# A minibinder against a bacterial response regulator domain

The site on this bacterial response regulatory domain-containing protein poses a mixed chemical problem. Leucine, isoleucine and phenylalanine side chains offer a nonpolar surface, but they lie among glutamates, aspartates and lysines. A binder has to cover the greasy part while leaving the nearby charges either solvated or suitably paired.

Target sequence: MNAPLKKILIIDDDVSILKGISDKFTHEGFLVINAKNGEEGLNVAIKEHPDLIITDILMPKIDGLFFLETLRKDEWGKNARVFIWSNSHNSETIEQAKKFGVIDFLIKSDWEYRDIVNKAKEIIGI

Starting binder, 66 residues: MSDLAREFIRIGVREYRRGGDLVAFYRAGRAFRELLEDADPEERARERERFSELLDEAFAELRREQ

Computed backbone of the complex, before any changes:
């Protein structure tokens, strides 16, 4: 295998979700960075330049649309790969997220951790 | 009606100019959004959209200064 290890940033304020999905990504050979809120996530993103960012969008503590908007002001962040993993969202939220160039939206209740890892592999191309 | 969005954008610009980074803007925007937690959903949406417009204007000005 000639591919380098991929770095994943996961932003979610639920500690159990963070641990569960992080353990799954780690077992699949990813370097995983966790953030529990949007401020921590933004700081890590611009410092570490992860290959993929997976973030909740509709939780008040994270405010994923504002995280995205702010990230896109950064020179590296304007092209960073982001997909949304959230409990629910409306069409207006989806449209605003599209303006900020997210790759996809996944509803948490529809996807098991294995499926999220497989989606991330598809996005990254491995 | 209030100019809260503009006030918080000014805070973010000030901190950015004092050597802050984009996290300063995120922090200011979060504080703004917390003040809106008790507003009705339509007011929250309008104020968030106004904040986004002012943020775009602020960054356009900051880029022009570089």
């Amino acid at each position: 295998m000639n591919a380098p290890l991929k770095k994943i940033l996961i932003i979610d304020d639920d500690v159990s979700i963070l641990k569960g999905i992080s353990d799954k990504f780690t077992h699949e050979g990813f370097l995983v960075i966790n953030a529990k809120n949007g401020e921590e996530g933004l700081n890590v993103a611009i410092k570490e330049h992860p290959d993929l960012i997976i973030t909740d969008i509709l939780m008040p503590k994270i405010d994923g649309l504002f995280f995205l908007e702010t990230l896109r002001k950064d020179e590296w962040g304007k092209n960073a790969r982001v997909f949304i993993w959230s409990n629910s969202h409306n069409s207006e939220t989806i449209e605003q997220a599209k303006k900020f160039g997210v790759i996809d939206f996944l509803i948490k209740s529809d996807w098991e951790y294995r499926d999220i890892v497989n989606k991330a592999k598809e996005i990254i191309g491995i | 009606m209030s100019d809260l969005a503009r006030e918080f954008i000014r805070i973010g610009v000030r901190e950015y100019r004092r050597g802050g980074d984009l996290v300063a803007f995120y922090r200011a925007g979060r504080a703004f959004r917390e003040l809106l937690e008790d507003a009705d959903p339509e007011e929250r949406a309008r104020e968030r959209e106004r904040f986004s417009e002012l943020l775009d204007e602020a960054f356009a000005e900051l880029r022009r200064e570089q």

None of these binders has been made or assayed, and every structure and binding effect described here is a computed prediction.

In the starting model, the binder engages the target through its second and third helices. On helix 2, Leu22, Val23 and Tyr26 cover a patch around the target's Leu42, while Arg27, Arg30 and Arg33 reach toward the target's Glu39, Pro60, Asp63 and Phe66. On helix 3, Phe51 meets target Phe66, Ser52 hydrogen-bonds to target Glu69, and Leu55, Asp56 and Phe59 gather around target Lys73. Each mutant is made from the running best and compared with it.

## Along helix 3

The first mutant, F51N with F59Y, is predicted to associate with the target less readily than the starting design. The binder's Phe51 and Phe59 lie against target Phe66 and Lys73 respectively, but the mutant cannot be placed on the target with confidence, so there are no new contacts to read. Both mutations add polarity where nonpolar rings sat, which may be costly, though their effects cannot be separated. The starting design remains the running best.

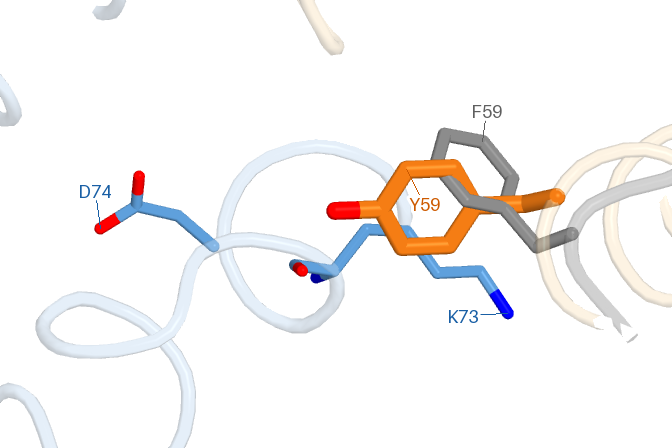
F59Y near target Lys73 and Asp74, with the mutant laid onto the earlier pose, the old side chain in gray, the new one in orange and target residues in blue. The close-ups each come from a single predicted structure, whose polar contacts are dashed; some don't hold up in repeat predictions, and the text doesn't count them.

If the binder acquires E43V and E49A, the complex is expected to be more stable. Neither helix 3 position makes a persistent contact with the target, before or after, so the contacts do not explain the gain. Removing two negative charges might ease the approach to a site rich in carboxylates, but that is only an inference. Both mutations are carried forward.

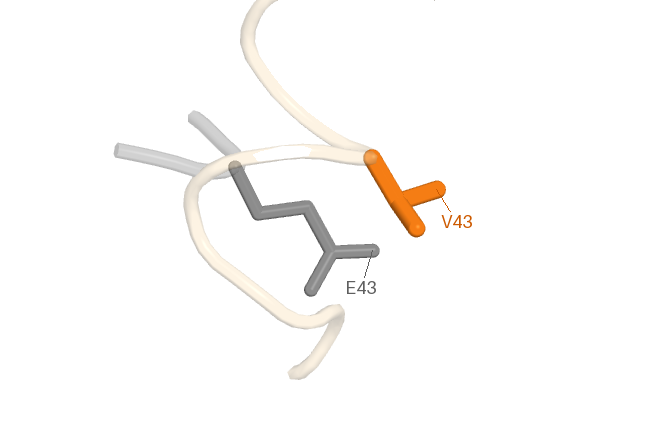
E43V on the binder, with no target residue close enough to be drawn.

R48F leaves predicted binding about the same. Neither the binder's arginine nor the phenylalanine replacing it settles against the target, and a ring with nothing to cover presumably has little to offer. Arg48 stays.

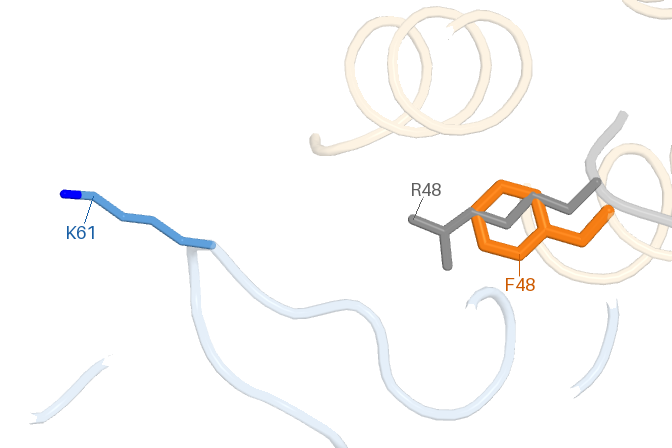
R48F, shown with target Lys61.

## The two helices around target Phe66 and Lys73

Adding D21L and G29N should make binding much weaker. The binder's Asp21, in the loop before helix 2, grazes target Asn43 and Ile46, whereas leucine there makes no lasting contact. Gly29 only brushes target Phe66, and the asparagine now rests against that ring. Meanwhile, the binder's Tyr26 loses target Thr70, its Arg30 loses target Asp63 and its Arg33 loses target Phe66. A side chain at position 29 may wedge the helix away from the surface, although the loop mutation could also be responsible. Neither is kept.

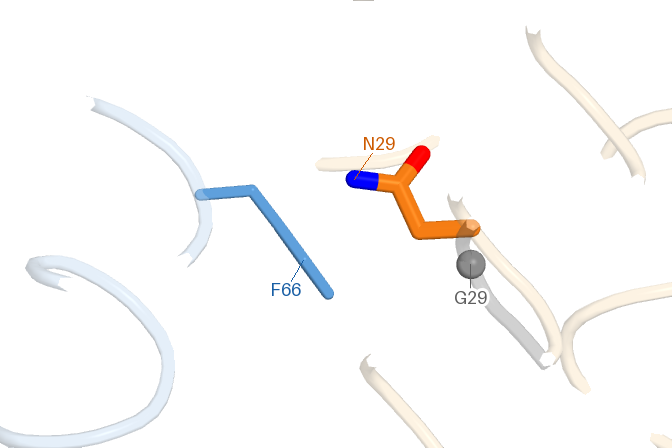
G29N beside target Phe66.

The mutant carrying R27V and L55Y is predicted to associate less readily than the running best. The binder's Arg27 forms a salt bridge with target Glu39, and valine still touches that glutamate but cannot pair with its charge. The binder's Leu55 spans target Glu69 and Lys73, while tyrosine keeps only the lysine. Either loss could account for the result, and the pair is dropped.

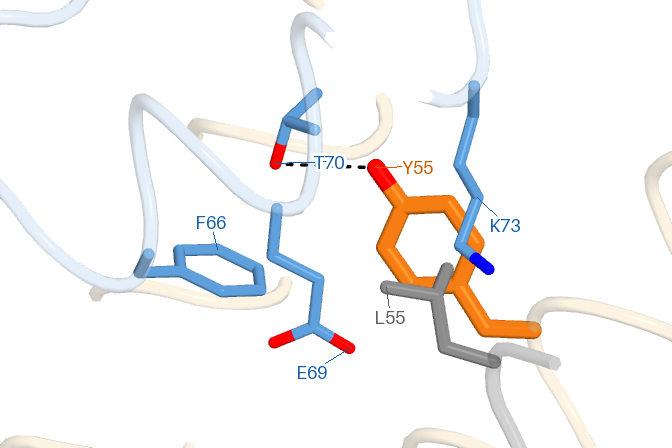
L55Y among target Phe66, Glu69, Thr70 and Lys73.

Given F32H and F59V, the binder is expected to form a more stable complex. Position 32, on helix 2, has no regular contact with the target as either residue. At position 59, phenylalanine lies along target Lys73 and valine only just reaches it. The binder's Leu22 also lets go of target Ile46 and Thr70, and its Leu55 of target Glu69. With the interface getting sparser, the contacts offer no explanation, and neither mutation can be credited alone. This becomes the running best.

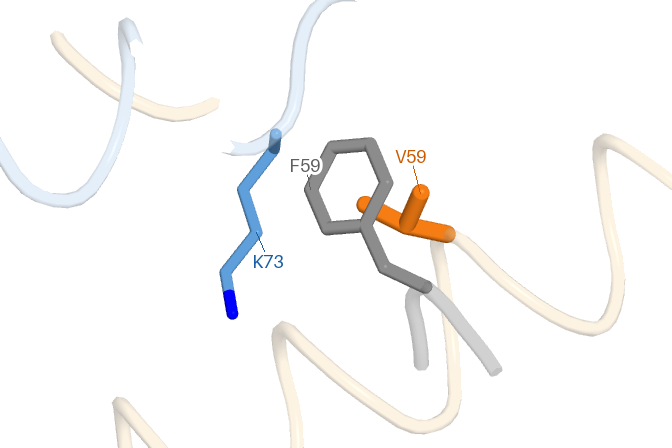
F59V next to target Lys73.

## Binder position 33 and target Asp63

R33N makes predicted binding weaker. The binder's Arg33 does two jobs, forming a salt bridge with target Asp63 and lying against target Phe66. Asparagine, shorter and neutral, does neither and falls out of contact. The binder's Arg48 picks up a salt bridge to Asp63, but apparently that is not an adequate substitute. Arg33 stays.

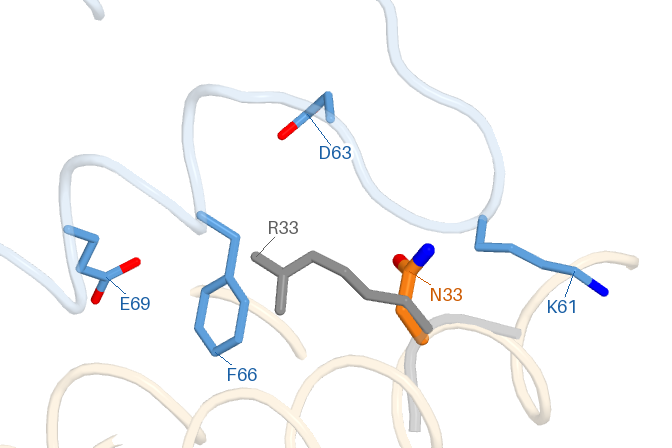
R33N, shown with target Lys61, Asp63, Phe66 and Glu69.

Introducing R33L should weaken binding greatly. Leucine gives up both of the arginine's partners and touches target Ile62 instead. This time the binder's Arg48 takes over both target Asp63 and Phe66, and still the design suffers. Since a polar and a nonpolar replacement each fall short, the likely requirement is arginine's combination of reach and positive charge, delivered from helix 2. The running best is unchanged.

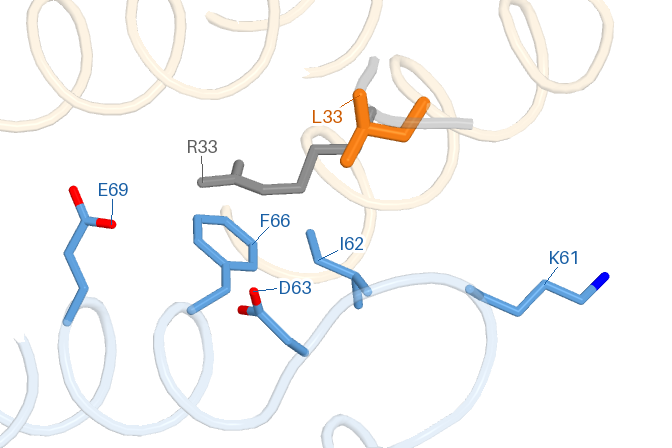
R33L, shown with target Lys61, Ile62, Asp63, Phe66 and Glu69.

## Helix 2 over target Glu39 and Leu42

With Y26Q and D56G, the binder is predicted to associate far less readily. Its Tyr26 has the broadest footprint in the interface, covering target Gly38, Glu39, Leu42, Phe66, Phe67 and Thr70, and its Asp56 pairs with target Lys73. The mutant yields no reliable bound structure. Glutamine lacks the flat aromatic face, while glycine removes a charge and tends to loosen a helix, so both mutations could contribute. Neither is retained.

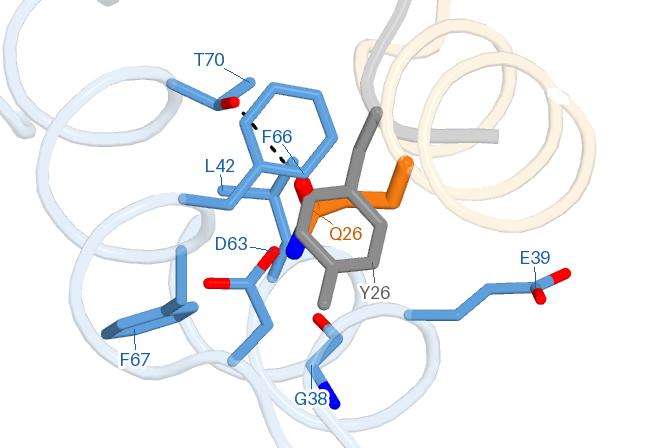
Y26Q, shown with target Gly38, Glu39, Leu42, Asp63, Phe66, Phe67 and Thr70.

Should the binder take on Y26V and F51Y, the modelled complex becomes much less stable. Again the placement on the target is too uncertain to interpret. Valine is nonpolar but probably too short to fill the space that Tyr26 occupies, and the new tyrosine adds a hydroxyl to the ring that met target Phe66. Loss of Tyr26 is common to this mutant and the previous one, which suggests that it anchors the interface, although it is never changed alone. This pair is also set aside.

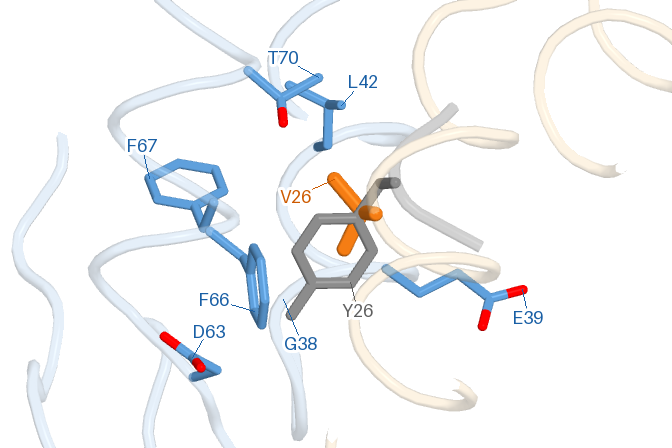
Y26V, shown with target Gly38, Glu39, Leu42, Asp63, Phe66, Phe67 and Thr70.

D21F together with L22F makes predicted binding much weaker. In the binder's loop, Phe21 merely skims target Asn43 and loses the aspartate's slight contact with Ile46. At the start of helix 2, Phe22 keeps the leucine's contacts with target Lys73 and Asp74 and adds Thr70. The contacts alone do not account for so large a drop, but two adjacent rings may be too bulky for this corner. Neither is carried forward.

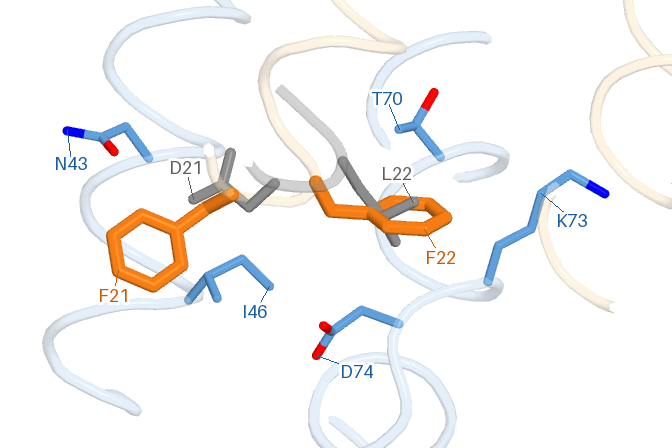
L22F and D21F near target Asn43, Ile46, Thr70, Lys73 and Asp74.

Adding R27S and D56N is expected to weaken binding. Each mutation keeps its partner but trades a salt bridge for a hydrogen bond, the binder's Ser27 with target Glu39 and its Asn56 with target Lys73. The binder's Arg30 now pairs with Glu39 and its Tyr26 gains target Ile62, without making up the difference. Charge complementarity seems to matter in at least one of the two places, and both original residues stay.

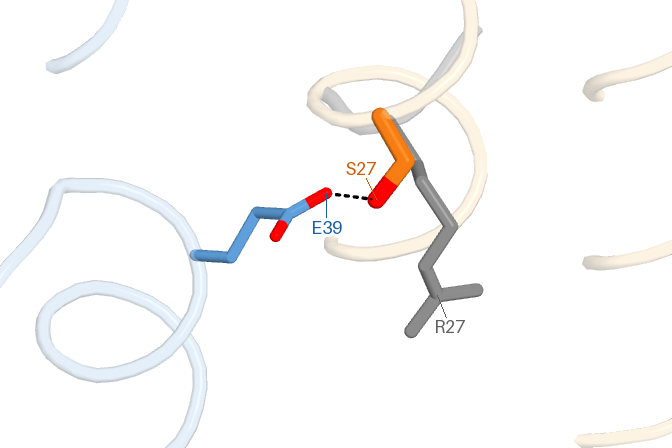
R27S beside target Glu39.

## Binder position 22 and target Ile46

The L22P mutant is predicted to associate less readily than the running best. The binder's Leu22 touches target Lys73 and Asp74. Proline keeps Asp74 and picks up Ile46 but loses Lys73, which the binder's Val59 now meets more fully. Proline's ring may cover this spot poorly or constrain the start of helix 2 unfavorably. It is not kept.

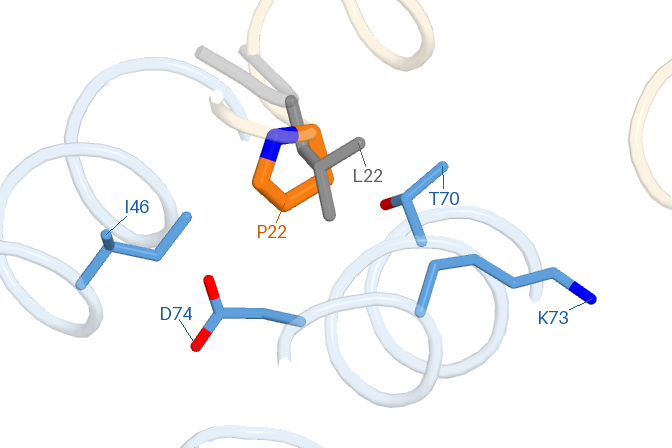
L22P among target Ile46, Thr70, Lys73 and Asp74.

If the binder instead acquires L22V, the complex should be more stable. Though smaller than leucine, valine keeps target Lys73 and Asp74 and adds Leu42, Ile46 and Thr70. The binder's Val59 also closes onto Lys73, while its Val23 gives up target Glu39. A compact, branched side chain probably lets this end of the helix seat against the nonpolar patch. Here the gain belongs to a single mutation, and it joins the running best.

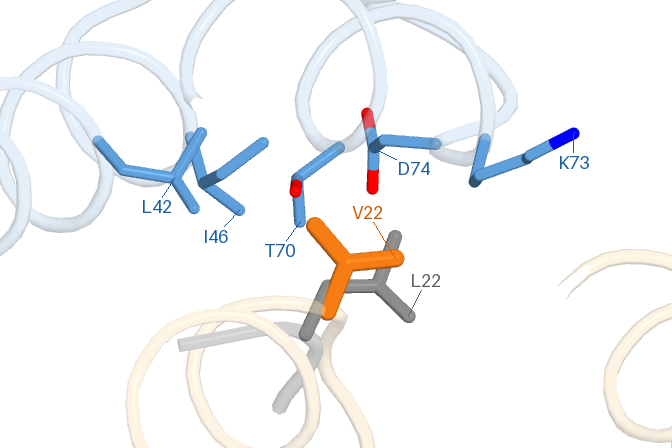
L22V among target Leu42, Ile46, Thr70, Lys73 and Asp74.

V22F makes computed binding much weaker. Phenylalanine retains only target Lys73 and Asp74, losing Leu42, Ile46 and Thr70, and the binder's Val59 comes away from Lys73. The large ring appears to prop the surfaces apart, which would also fit the earlier double mutant containing Phe22. Val22 stays.

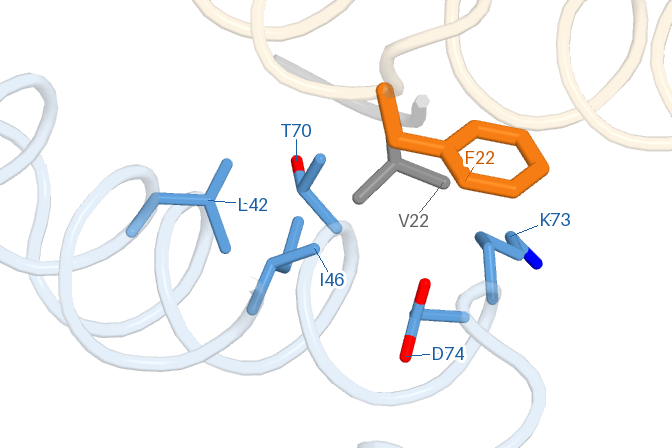
V22F among target Leu42, Ile46, Thr70, Lys73 and Asp74.

## Helix 3 across target Phe66, Glu69 and Lys73

Adding F51V should leave binding essentially unchanged. Valine touches target Phe66 just as the phenylalanine does, and the binder's Arg33 lies more closely against target Asp63. An aromatic ring therefore seems dispensable at position 51, at least when another nonpolar group takes its place. With no clear gain, Phe51 stays.

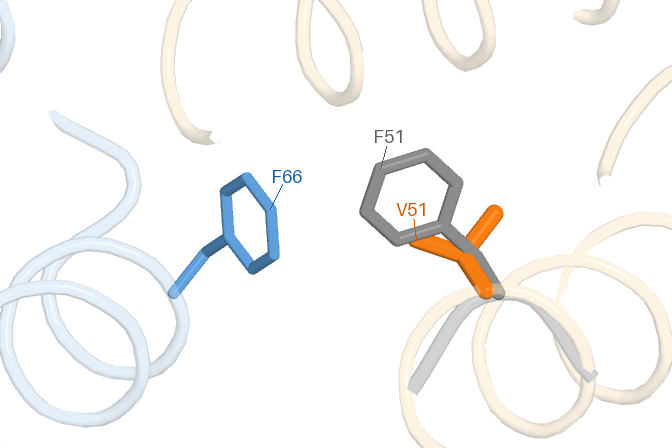
F51V against target Phe66.

The mutant with F51P and L55Y is predicted to associate far less readily. The binder's Pro51 keeps target Phe66 and adds Glu69. Its Tyr55 loses the leucine's contact with Glu69 but stays against target Lys73 and hydrogen-bonds to that residue's backbone. Farther along the binder, Val59 loses Lys73 and Arg63 loses its own hydrogen bond to the Lys73 backbone, while on helix 2 Arg30 gains a salt bridge to target Glu39. A proline within helix 3 may distort it, and the tyrosine may displace its neighbors. Both are dropped.

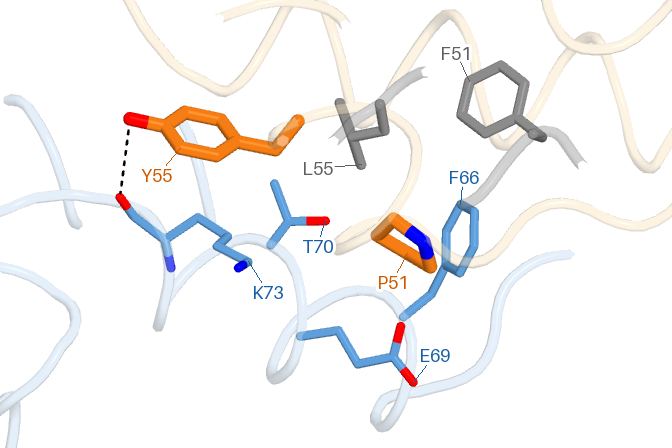
F51P and L55Y with target Phe66, Glu69, Thr70 and Lys73, the old binder laid onto the new pose.

Assuming the binder acquires R33L and D56Y, the complex is expected to be less stable. Leu33 again exchanges target Asp63 and Phe66 for Ile62. Tyr56 relieves the aspartate's close approach to the like-charged target Glu69, but it forfeits the salt bridge with Lys73 and hardly reaches that residue. The binder's Arg48 engages target Phe66 and Glu69, and its Arg30 pairs with target Glu39. The drop is smaller than for R33L alone, but the running best has changed since then, so D56Y cannot be credited with softening it. Neither mutation is kept.

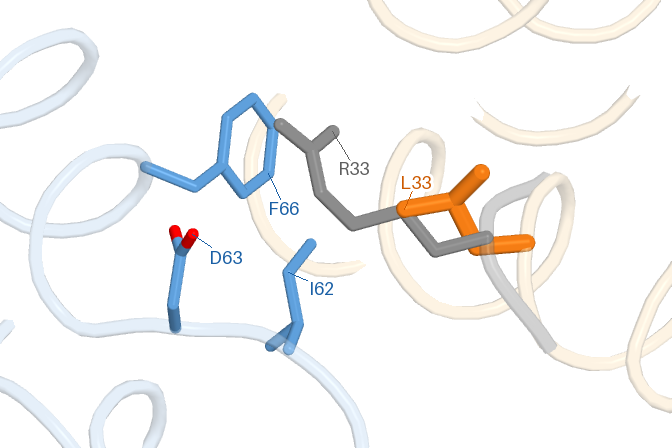
R33L near target Ile62, Asp63 and Phe66.

## The complete interface

The best design overall is the one reached with L22V, which also carries F32H, E43V, E49A and F59V. It is predicted to bind much better than the starting design, and its interface is modelled with confidence.

Final binder: MSDLAREFIRIGVREYRRGGDVVAFYRAGRAHRELLEDADPEVRARERARFSELLDEAVAELRREQ

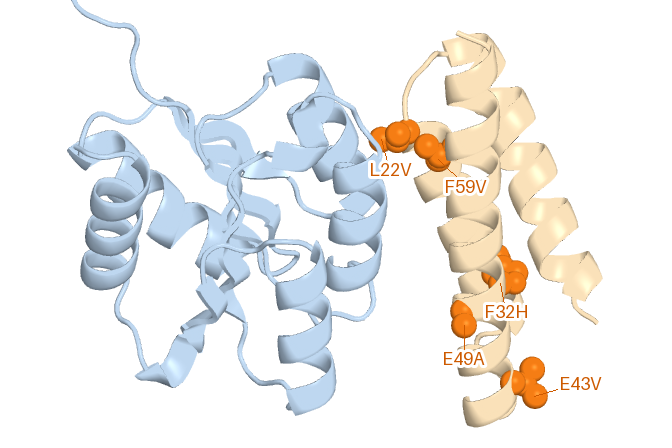
The whole final complex, with the target in pale blue, the binder in pale orange and the side chains that differ from the start as orange spheres.

The predictions favor a closely fitted nonpolar center on the binder's helix 2. Position 22 does best with compact valine against target Leu42, Ile46 and Thr70, with Val23 alongside and the broad ring of Tyr26 reaching target Phe66 and Phe67. Around that center, they favor matched charges, most clearly the binder's Arg33 with target Asp63 and, on the evidence of double mutants, its Arg27 with target Glu39 and Asp56 with target Lys73. On helix 3, either phenylalanine or valine serves at position 51 against target Phe66. Ser52 hydrogen-bonds to target Glu69, and Leu55, Val59 and Arg63 complete the hold on target Lys73.

The changes most clearly disfavored are phenylalanine or proline at binder position 22 and asparagine or leucine in place of Arg33. With less certainty, because they come only in pairs, the predictions also argue against removing Tyr26, replacing Asp21 with a hydrophobic residue, enlarging Gly29, putting a polar residue or proline at 51, and putting tyrosine at 55.